# Mutations at the interface of a nanobody and an Imm40 family immunity protein

The target, an Imm40 family immunity protein from an unclassified Luteibacter, possibly one domain of it: MTLPSAYDDLLLNKGFSLSERFGIADIALRREDALVGADLLLHAGCVILGGDVYFKDGEHLSLAYANWFTDRKEGEDLADFVLRSHAHTVAYIANFPENAHHEALFSLVTPST

The starting binder, a 119-residue nanobody: QVKLEESGGGLVQAGRSLRLSCAASEHISSDTTVGWFRQAPGKERESVAVITSIRGIISYADSVKGRFTISRDNAKKTLYLQMNSLKPEDTAVYYCAAQSVSDPDKPSWGQGTQVTVSS

A model of the two together, with the target as the first chain:
């Protein structure tokens, strides 16, 4: 499953690298950009397996110790799984609590990542 | 759970147009992703055109961009797919789908409508 170029561009232009602080070869997105990313993945027929949450306070990144995941149900066809995993992701990201001191960042996990 | 019913399929010559309709049993709110999917024989169901929940972003499969247009009429509780410049590779059963964010357990599907494009 190949990620869409628009998604790669979103990560490049809007993302926060997790490699320097955490040694993780991944990128996190602000809430609004993560919602754009979820829609781009749905458009490409890509499942969102879940994601991880980080906090940004100025230039400092820290772990939020929060995640979500969507497991494929036994016998679930791909179209069902794509739609359901997108819905779970959007619900989680849109409803994740923030406070005045910490901005939430979201990394999205796909089968290709 | 909303019930969906597709109509408008049929046999058409390549290059011609067809318009599909999907009637919903109740109003579908903006917290629900709606769209058209298709399944050709021996293939998995694939996305054709989608309007995403909350943001309402319209997207199309690369194979149909510029030829197909998704739209909706909330007063009639109906989702449409305008299919122009049809090709034999568009031959499939077309399904409409709805997936709520507030109850994300399982999407709703219509029964499907057959579209057959002859060369």
């Amino acid at each position: 499953m190949t990620l869409p170029s628009a998604y790669d561009d979103l990560l490049l232009n809007k993302g926060f690298s997790l490699s320097e602080r955490f040694g993780i070869a991944d990128i996190a997105l602000r809430r609004e950009d993560a919602l754009v990313g979820a829609d781009l993945l749905l458009h490409a027929g890509c499942v969102i397996l879940g994601g991880d949450v980080y906090f940004k306070d100025g230039e400092h990144l820290s772990l939020a110790y929060a995640n979500w995941f969507t497991d494929r149900k036994e016998g679930e066809d791909l179209a069902d799984f794509v739609l359901r995993s997108h819905a779970h992701t959007v619900a989680y990201i849109a409803n994740f609590p923030e406070n005045a001191h910490h901005e939430a960042l979201f990394s999205l996990v796909t089968p290709s990542t | 759970q909303v019930k969906l019913e597709e109509s408008g399929g049929g046999l058409v010559q390549a290059g011609r147009s067809l318009r599909l309709s999907c009637a919903a049993s109740e109003h579908i709110s903006s917290d629900t992703t709606v769209g058209w999917f298709r399944q050709a024989p021996g293939k998995e169901r694939e996305s054709v055109a989608v309007i995403t929940s909350i943001r309402g972003i319209i997207s199309y499969a690369d194979s149909v961009k510029g030829r197909f247009t998704i739209s909706r009429d909330n007063a009639k509780k109906t989702l449409y797919l305008q299919m122009n410049s049809l090709k034999p590779e568009d031959t499939a059963v077309y399904y409409c789908a709805a997936q709520s964010v507030s109850d994300p357990d399982k999407p709703s599907w219509g029964q499907g409508t057959q579209v057959t494009v002859s060369s």

The site is largely helical. The binder's CDR2 meets target L35, V36, D39 and H43, while CDR3 and the framework cover a stretch from target A79 to A91 and reach the loop residue K73. Numbering is sequential along each chain and follows no antibody scheme.

All structures and binding changes are computed, not measured. Each variant is compared with the reference, the best design up to that point.

## 1. P104->V

Binder P104, in CDR3, rests against target A87 and H88. The predicted affinity conferred by P104->V exceeds that of the starting design, and the variant becomes the reference. Valine retains only the A87 contact, so added packing does not explain the gain. Removing the proline ring may let the loop settle more comfortably.

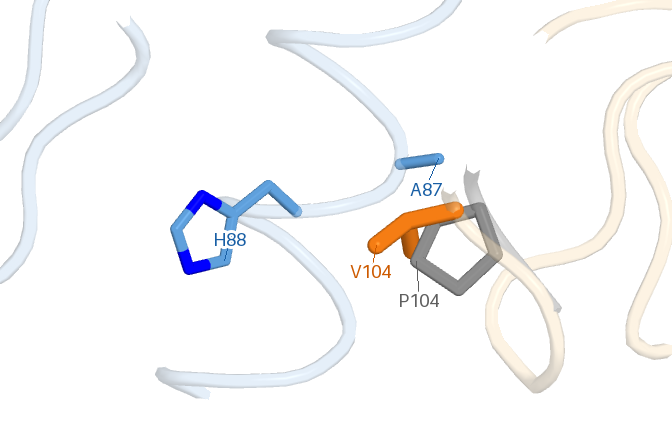
P104->V beside target A87 and H88, with the old side chain gray, the new one orange and target residues blue. In every panel, a dashed line is a polar contact in that particular model; the discussion ignores those that don't recur across predictions.

## 2. V104->A

Binder V104 lies against target A87. With V104->A, predicted binding is about equal to that of the reference, and valine stays. Alanine touches target A87 and H88 and forms a backbone hydrogen bond to H88. Side-chain bulk seems to matter little between these two residues.

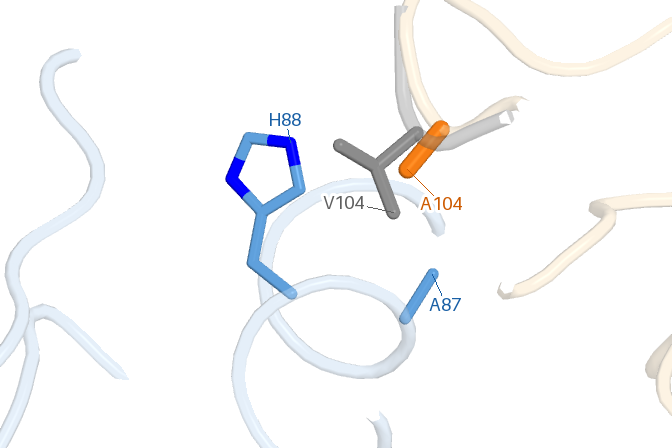
V104->A beside target A87 and H88.

## 3. T52->K

Binder T52, in CDR2, both contacts and hydrogen-bonds to target D39. If T52->K is made, the reference is predicted to remain the far better binder. The variant has no reliable pose. Lysine could in principle pair with aspartate, but is probably too long for this space.

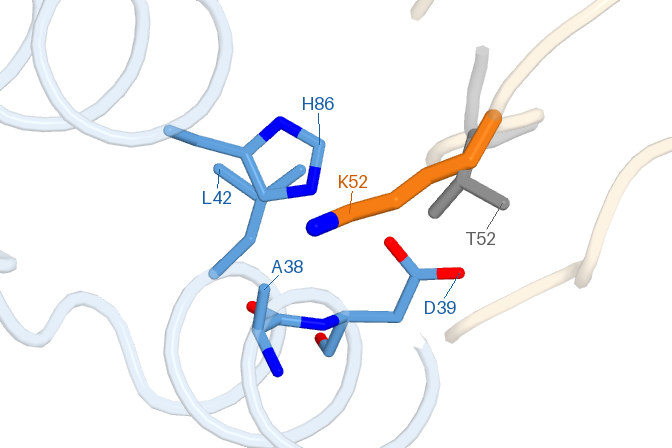
T52->K laid onto the earlier pose, with target A38, D39, L42 and H86.

## 4. T52->I + D105->E

Binder T52 hydrogen-bonds to target D39, while D105 in CDR3 holds target K73 through a salt bridge and a backbone hydrogen bond. When T52->I + D105->E is introduced, predicted binding is greatly weakened, and the pair is dropped. No dependable binding mode emerges. Isoleucine lacks the hydroxyl that served D39, a plausible cause, although the glutamate may contribute.

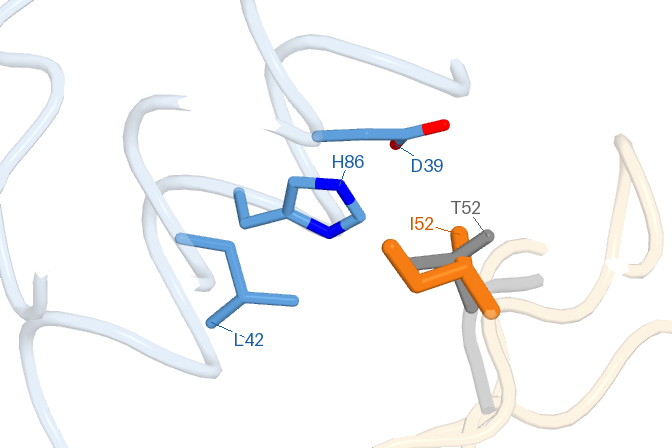
T52->I with target D39, L42 and H86.

## 5. T52->Y

T52->Y again replaces the binder's short hydroxyl side chain at target D39. The nanobody is now predicted to bind much less readily, and threonine stays. The pose is again uncertain. Tyrosine carries its hydroxyl at the end of a large ring, so the position appears to need small size, perhaps along with a hydrogen bond.

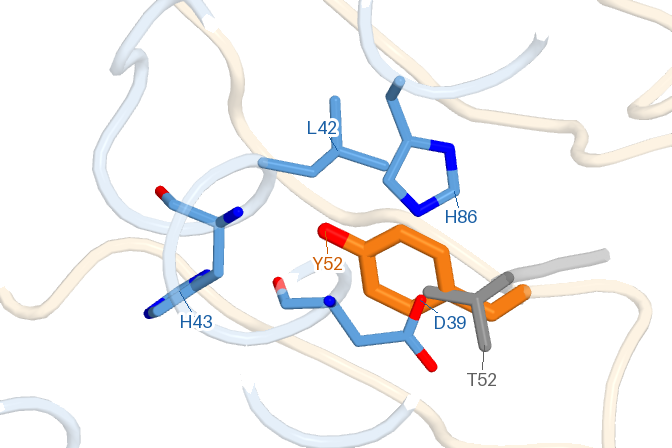
T52->Y laid onto the earlier pose, with target D39, L42, H43 and H86.

## 6. V50->F

Binder V50, in CDR2, only grazes target L42. The predicted affinity conferred by V50->F trails that of the reference by a wide margin, and valine is retained. The variant cannot be placed with confidence. A light contact need not mean spare room, and the ring may crowd the target or the binder's own residues.

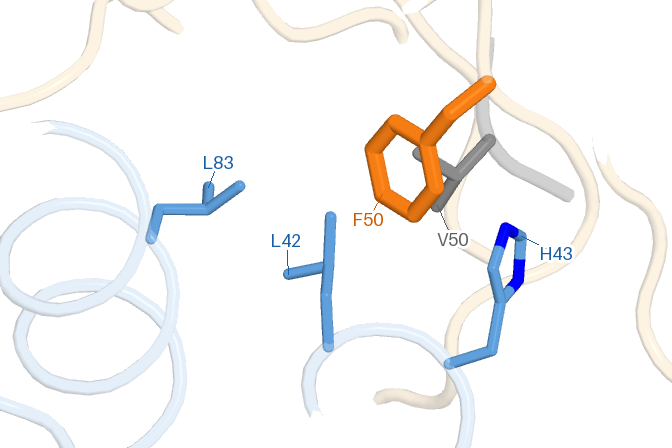
V50->F with target L42, H43 and L83.

## 7. S53->A

Binder S53, also in CDR2, brushes target H86 and V90. With S53->A, predicted binding is far better, and this variant becomes the reference. Alanine makes no persistent target contact, so the contacts do not account for the gain. Possibly it removes a poorly satisfied hydroxyl near V90 or favors a useful loop shape.

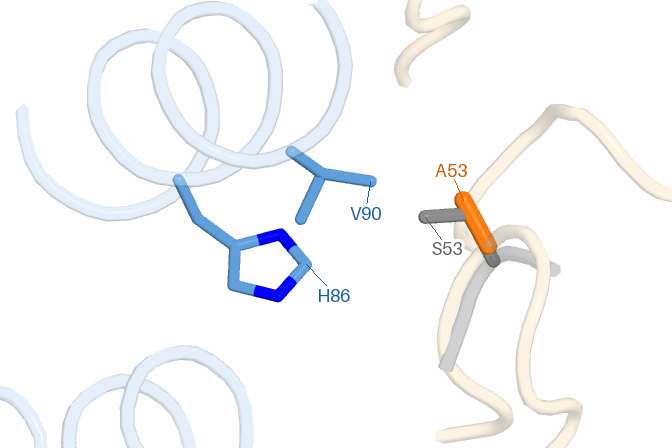
S53->A near target H86 and V90.

## 8. R55->Y

Binder R55, in CDR2, lies across target L35 and V36 and forms a salt bridge with D39. If R55->Y is made, the reference is expected to remain the better binder, so arginine stays. Tyrosine keeps only L35. Elsewhere, binder Y60 gains a backbone hydrogen bond to target H43, and binder F37 leaves target A79. The ring may fit this surface less well, although no single lost contact can be blamed.

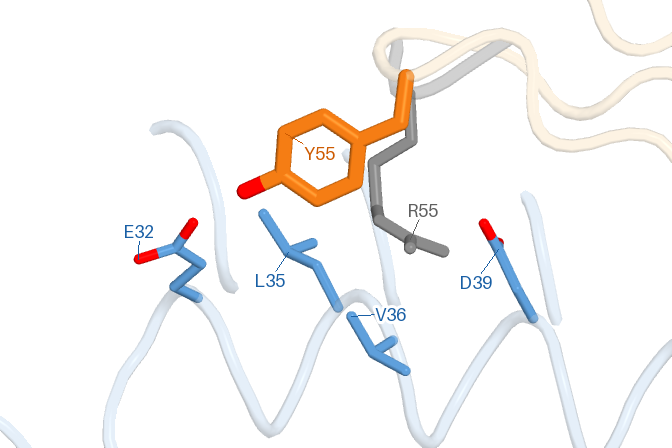
R55->Y with target E32, L35, V36 and D39.

## 9. P107->Y

Binder P107, in CDR3, sits against target D80 and L83. When P107->Y is introduced, predicted binding is greatly weakened, and the mutation is dropped. The nanobody adopts a different pose, with tyrosine on target A87. The original arrangement probably cannot accommodate so large a side chain.

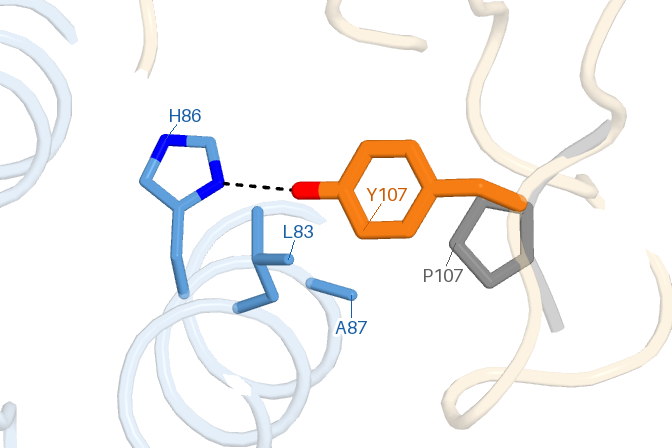
P107->Y with target L83, H86 and A87, the old binder laid onto the new pose.

## 10. R55->M + P107->S

Binder R55 spans target L35, V36 and D39, and P107 contacts target D80 and L83. Carrying R55->M + P107->S, the nanobody is predicted to bind about as before, and the reference stands. Methionine touches all three of arginine's partners without a salt bridge. Serine only skims D80, and binder D105 loses its backbone hydrogen bond to target K73. Neither the charge nor the proline seems indispensable, though opposing effects could cancel.

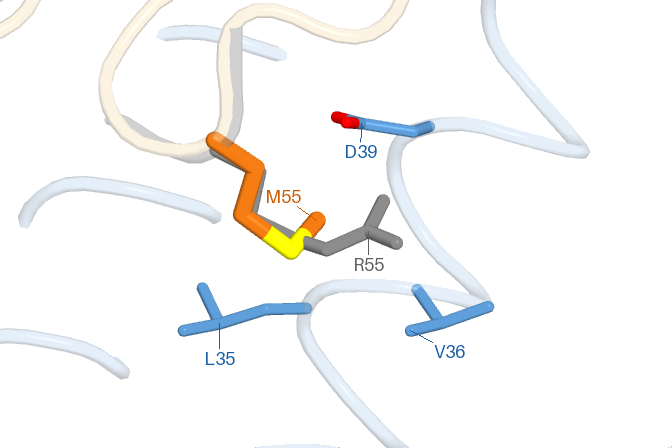
R55->M with target L35, V36 and D39.

## 11. S100->D + D105->N

In the binder's CDR3, S100 grazes target A87, and D105 has its salt bridge and backbone hydrogen bond to target K73. The predicted affinity conferred by S100->D + D105->N trails that of the reference, and neither is kept. Asparagine preserves the backbone bond but loses the salt bridge, while the new aspartate makes only faint contact with A87. The cost could come from the lost ion pair, an unpartnered charge at position 100, or both.

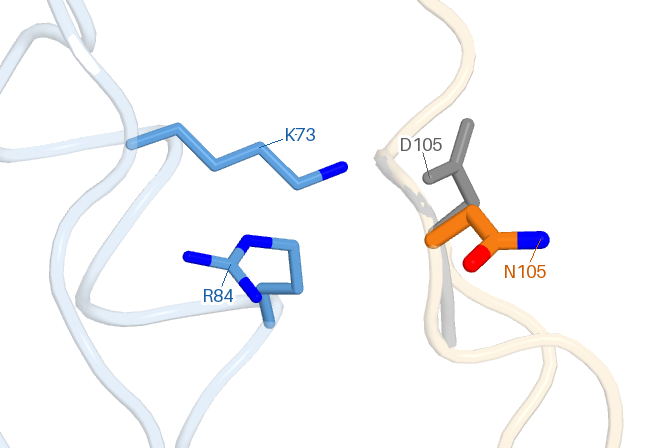
D105->N with target K73 and R84.

## 12. I57->M + Q99->V

Binder I57, in CDR2, just reaches target D39, while Q99 in CDR3 lies against target L83, R84 and A87. With I57->M + Q99->V, predicted binding is better, and the pair enters the reference.

Methionine makes fuller contact with D39, and valine keeps L83 and A87, nonpolar partners that plausibly suit it better than they suit glutamine. Binder D105 moves its salt bridge from target K73 to R84, and binder T52 gains target H86. Meanwhile, binder V101 leaves target A87, and binder P107 leaves target L83. The gain cannot be assigned to either mutation alone.

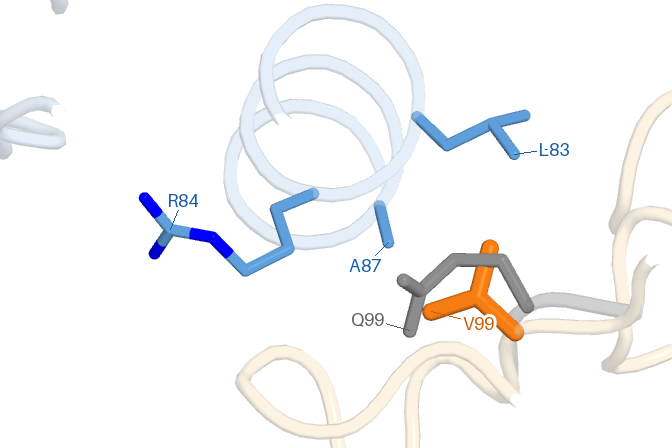
Q99->V with target L83, R84 and A87.

## 13. R55->K + D105->Y

Binder R55 contacts target L35 and V36 and pairs with D39, while D105 pairs with target R84 and hydrogen-bonds to K73 through the backbone. If R55->K + D105->Y is made, the reference is predicted to be roughly matched, and so it is retained.

The pose shifts, placing lysine on target A94 and leaving tyrosine scarcely in contact with R84. Binder F37, R45 and T52 lose interactions with target A79, D77 and D39, respectively. New hydrogen bonds from binder S47 to target H43 and the L42 backbone may compensate.

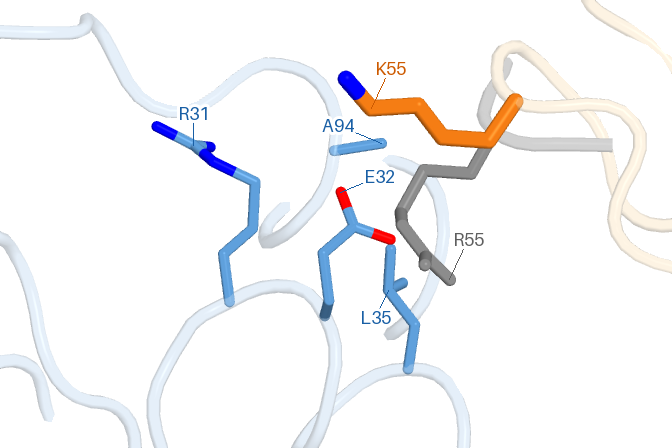
R55->K with target R31, E32, L35 and A94, the old binder laid onto the new pose.

## 14. S59->T

Binder S59, in CDR2, touches and hydrogen-bonds to target H43. When S59->T is introduced, predicted binding is essentially unchanged, and serine stays. Threonine keeps the contact without the hydrogen bond, which suggests that this particular bond is dispensable.

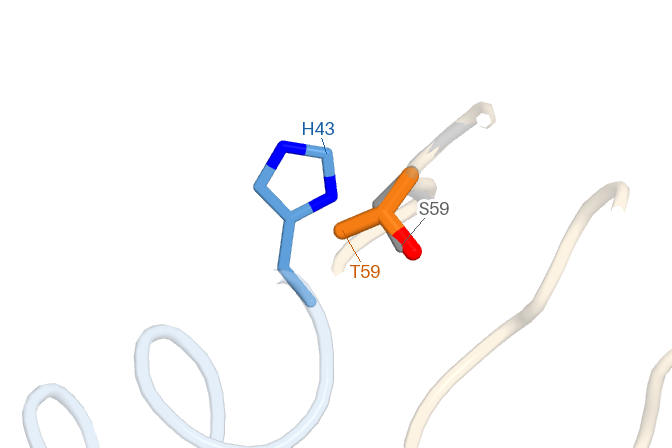
S59->T beside target H43.

## 15. S59->I

S59->I removes the binder's hydroxyl beside target H43. The nanobody is now predicted to bind less readily, and the mutation is dropped. Isoleucine touches H43 just as threonine does, so the contacts do not separate them. Its larger, wholly nonpolar side chain may suit this polar neighborhood less well.

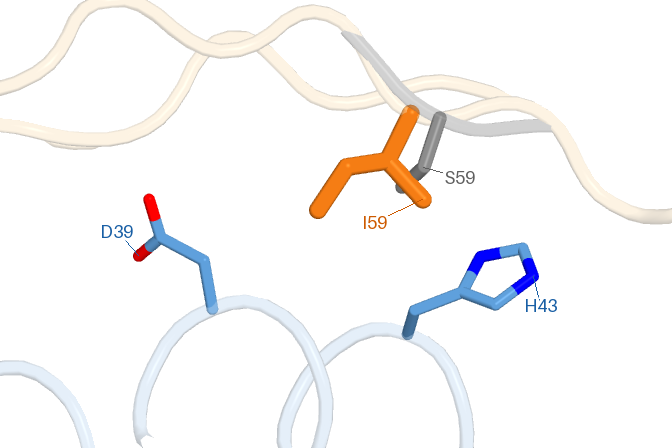
S59->I with target D39 and H43.

## 16. R55->F

Binder R55 still covers target L35 and V36 and pairs with D39. The predicted affinity conferred by R55->F about equals that of the reference, which stands. Phenylalanine lies against target R31, L35 and A94. Binder F37 trades target A79 for L42, which binder S47 also engages, while binder R45 loses its salt bridge to target D77 and binder T52 its packing against target D39.

The new nonpolar contacts may offset these losses. Tyrosine was tried in an earlier reference and reached only L35, so its weaker prediction cannot be attributed simply to being aromatic or uncharged.

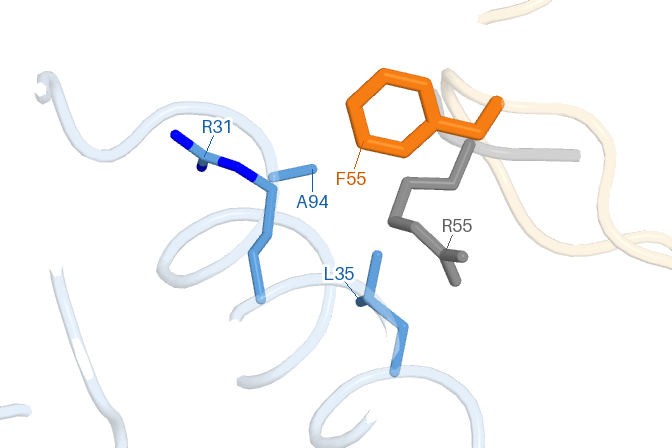
R55->F with target R31, L35 and A94, the old binder laid onto the new pose.

## 17. S59->L

Binder S59 has its hydrogen bond to target H43 in the reference. With S59->L, predicted binding is worse, and serine remains. Leucine touches target D39 and H43, and binder Y60 gains a backbone hydrogen bond to H43. However, binder T52 leaves target H86, and binder W109 no longer presses against target D80. As with isoleucine, a hydrocarbon side chain seems poorly matched to this spot.

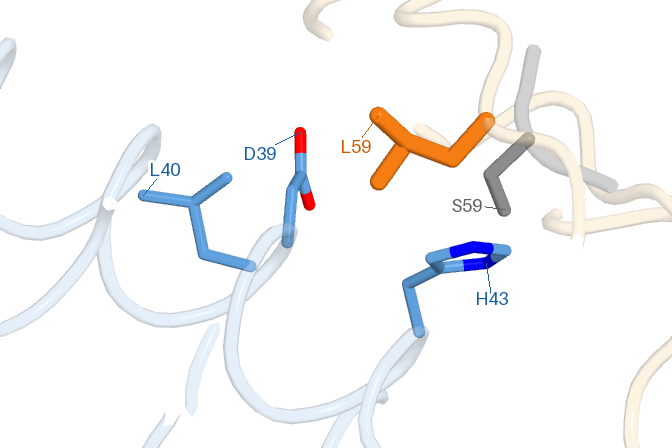
S59->L with target D39, L40 and H43.

## 18. S59->Q

S59->Q puts a longer polar side chain in place of the binder's serine at target H43. If this mutation is made, the reference is expected to be roughly matched, and it stays in place. Glutamine touches H43 and hydrogen-bonds to the backbone of target D39, while binder T52 loses target H86. Since glutamine is tolerated and leucine is not, polarity appears to matter more than size.

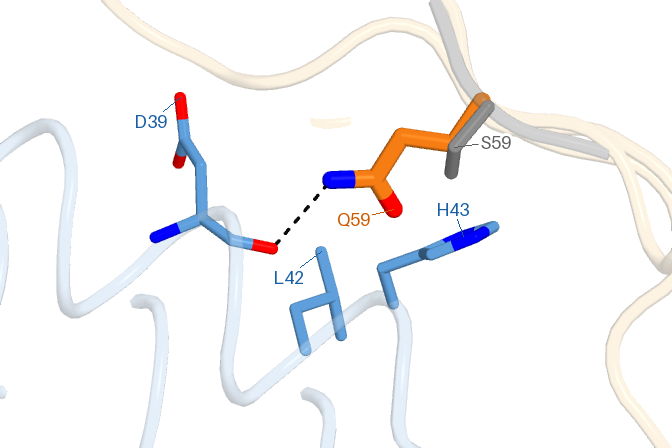
S59->Q with target D39, L42 and H43.

## 19. D105->L

Binder D105 forms a salt bridge with target R84 and a backbone hydrogen bond to target K73. When D105->L is introduced, predicted binding is essentially unchanged, and aspartate is kept. Leucine takes over target A87 and H88 from binder V104. Binder V101 also regains A87, and binder P107 regains target L83. This packing apparently makes up for the lost polar interactions.

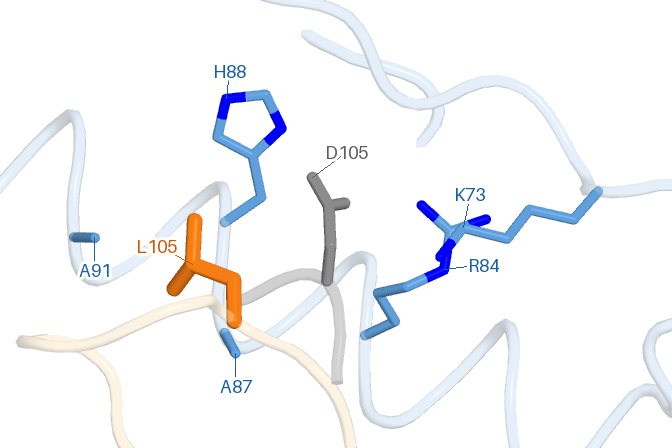
D105->L with target K73, R84, A87, H88 and A91.

## The resulting design and what the target favors

The best design carries S53->A + I57->M + Q99->V + P104->V. It is predicted to bind far better than the starting nanobody, with a confidently modelled interface.

Its sequence: QVKLEESGGGLVQAGRSLRLSCAASEHISSDTTVGWFRQAPGKERESVAVITAIRGMISYADSVKGRFTISRDNAKKTLYLQMNSLKPEDTAVYYCAAVSVSDVDKPSWGQGTQVTVSS

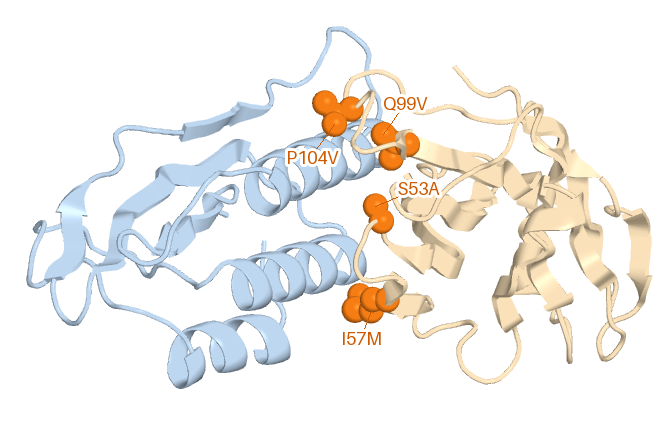
The final complex, with the target pale blue, the binder pale orange and side chains that differ from the start as orange spheres.

The predictions favor compact nonpolar residues along the target helix bearing L83, A87, V90 and A91, which binder V99, V101 and V104 cover, with I54 also reaching V90. Valine or alanine serves at binder position 104, while the support for V99 is shared with M57. The framework residues F37, R45 and W109 hold the adjoining surface from target D77 to L83, although none was varied.

In CDR2, the predictions favor threonine at binder position 52 facing target D39, alanine at 53, and a polar residue at 59 beside target H43. The salt bridges from binder R55 and D105 appear replaceable where other packing compensates, though no replacement improves predicted binding.

The changes to avoid are larger side chains at binder positions 50 and 52 and a bulky ring at 107, which bring the largest predicted losses. Tyrosine at 55, isoleucine or leucine at 59, and the pair S100->D + D105->N are also disfavored.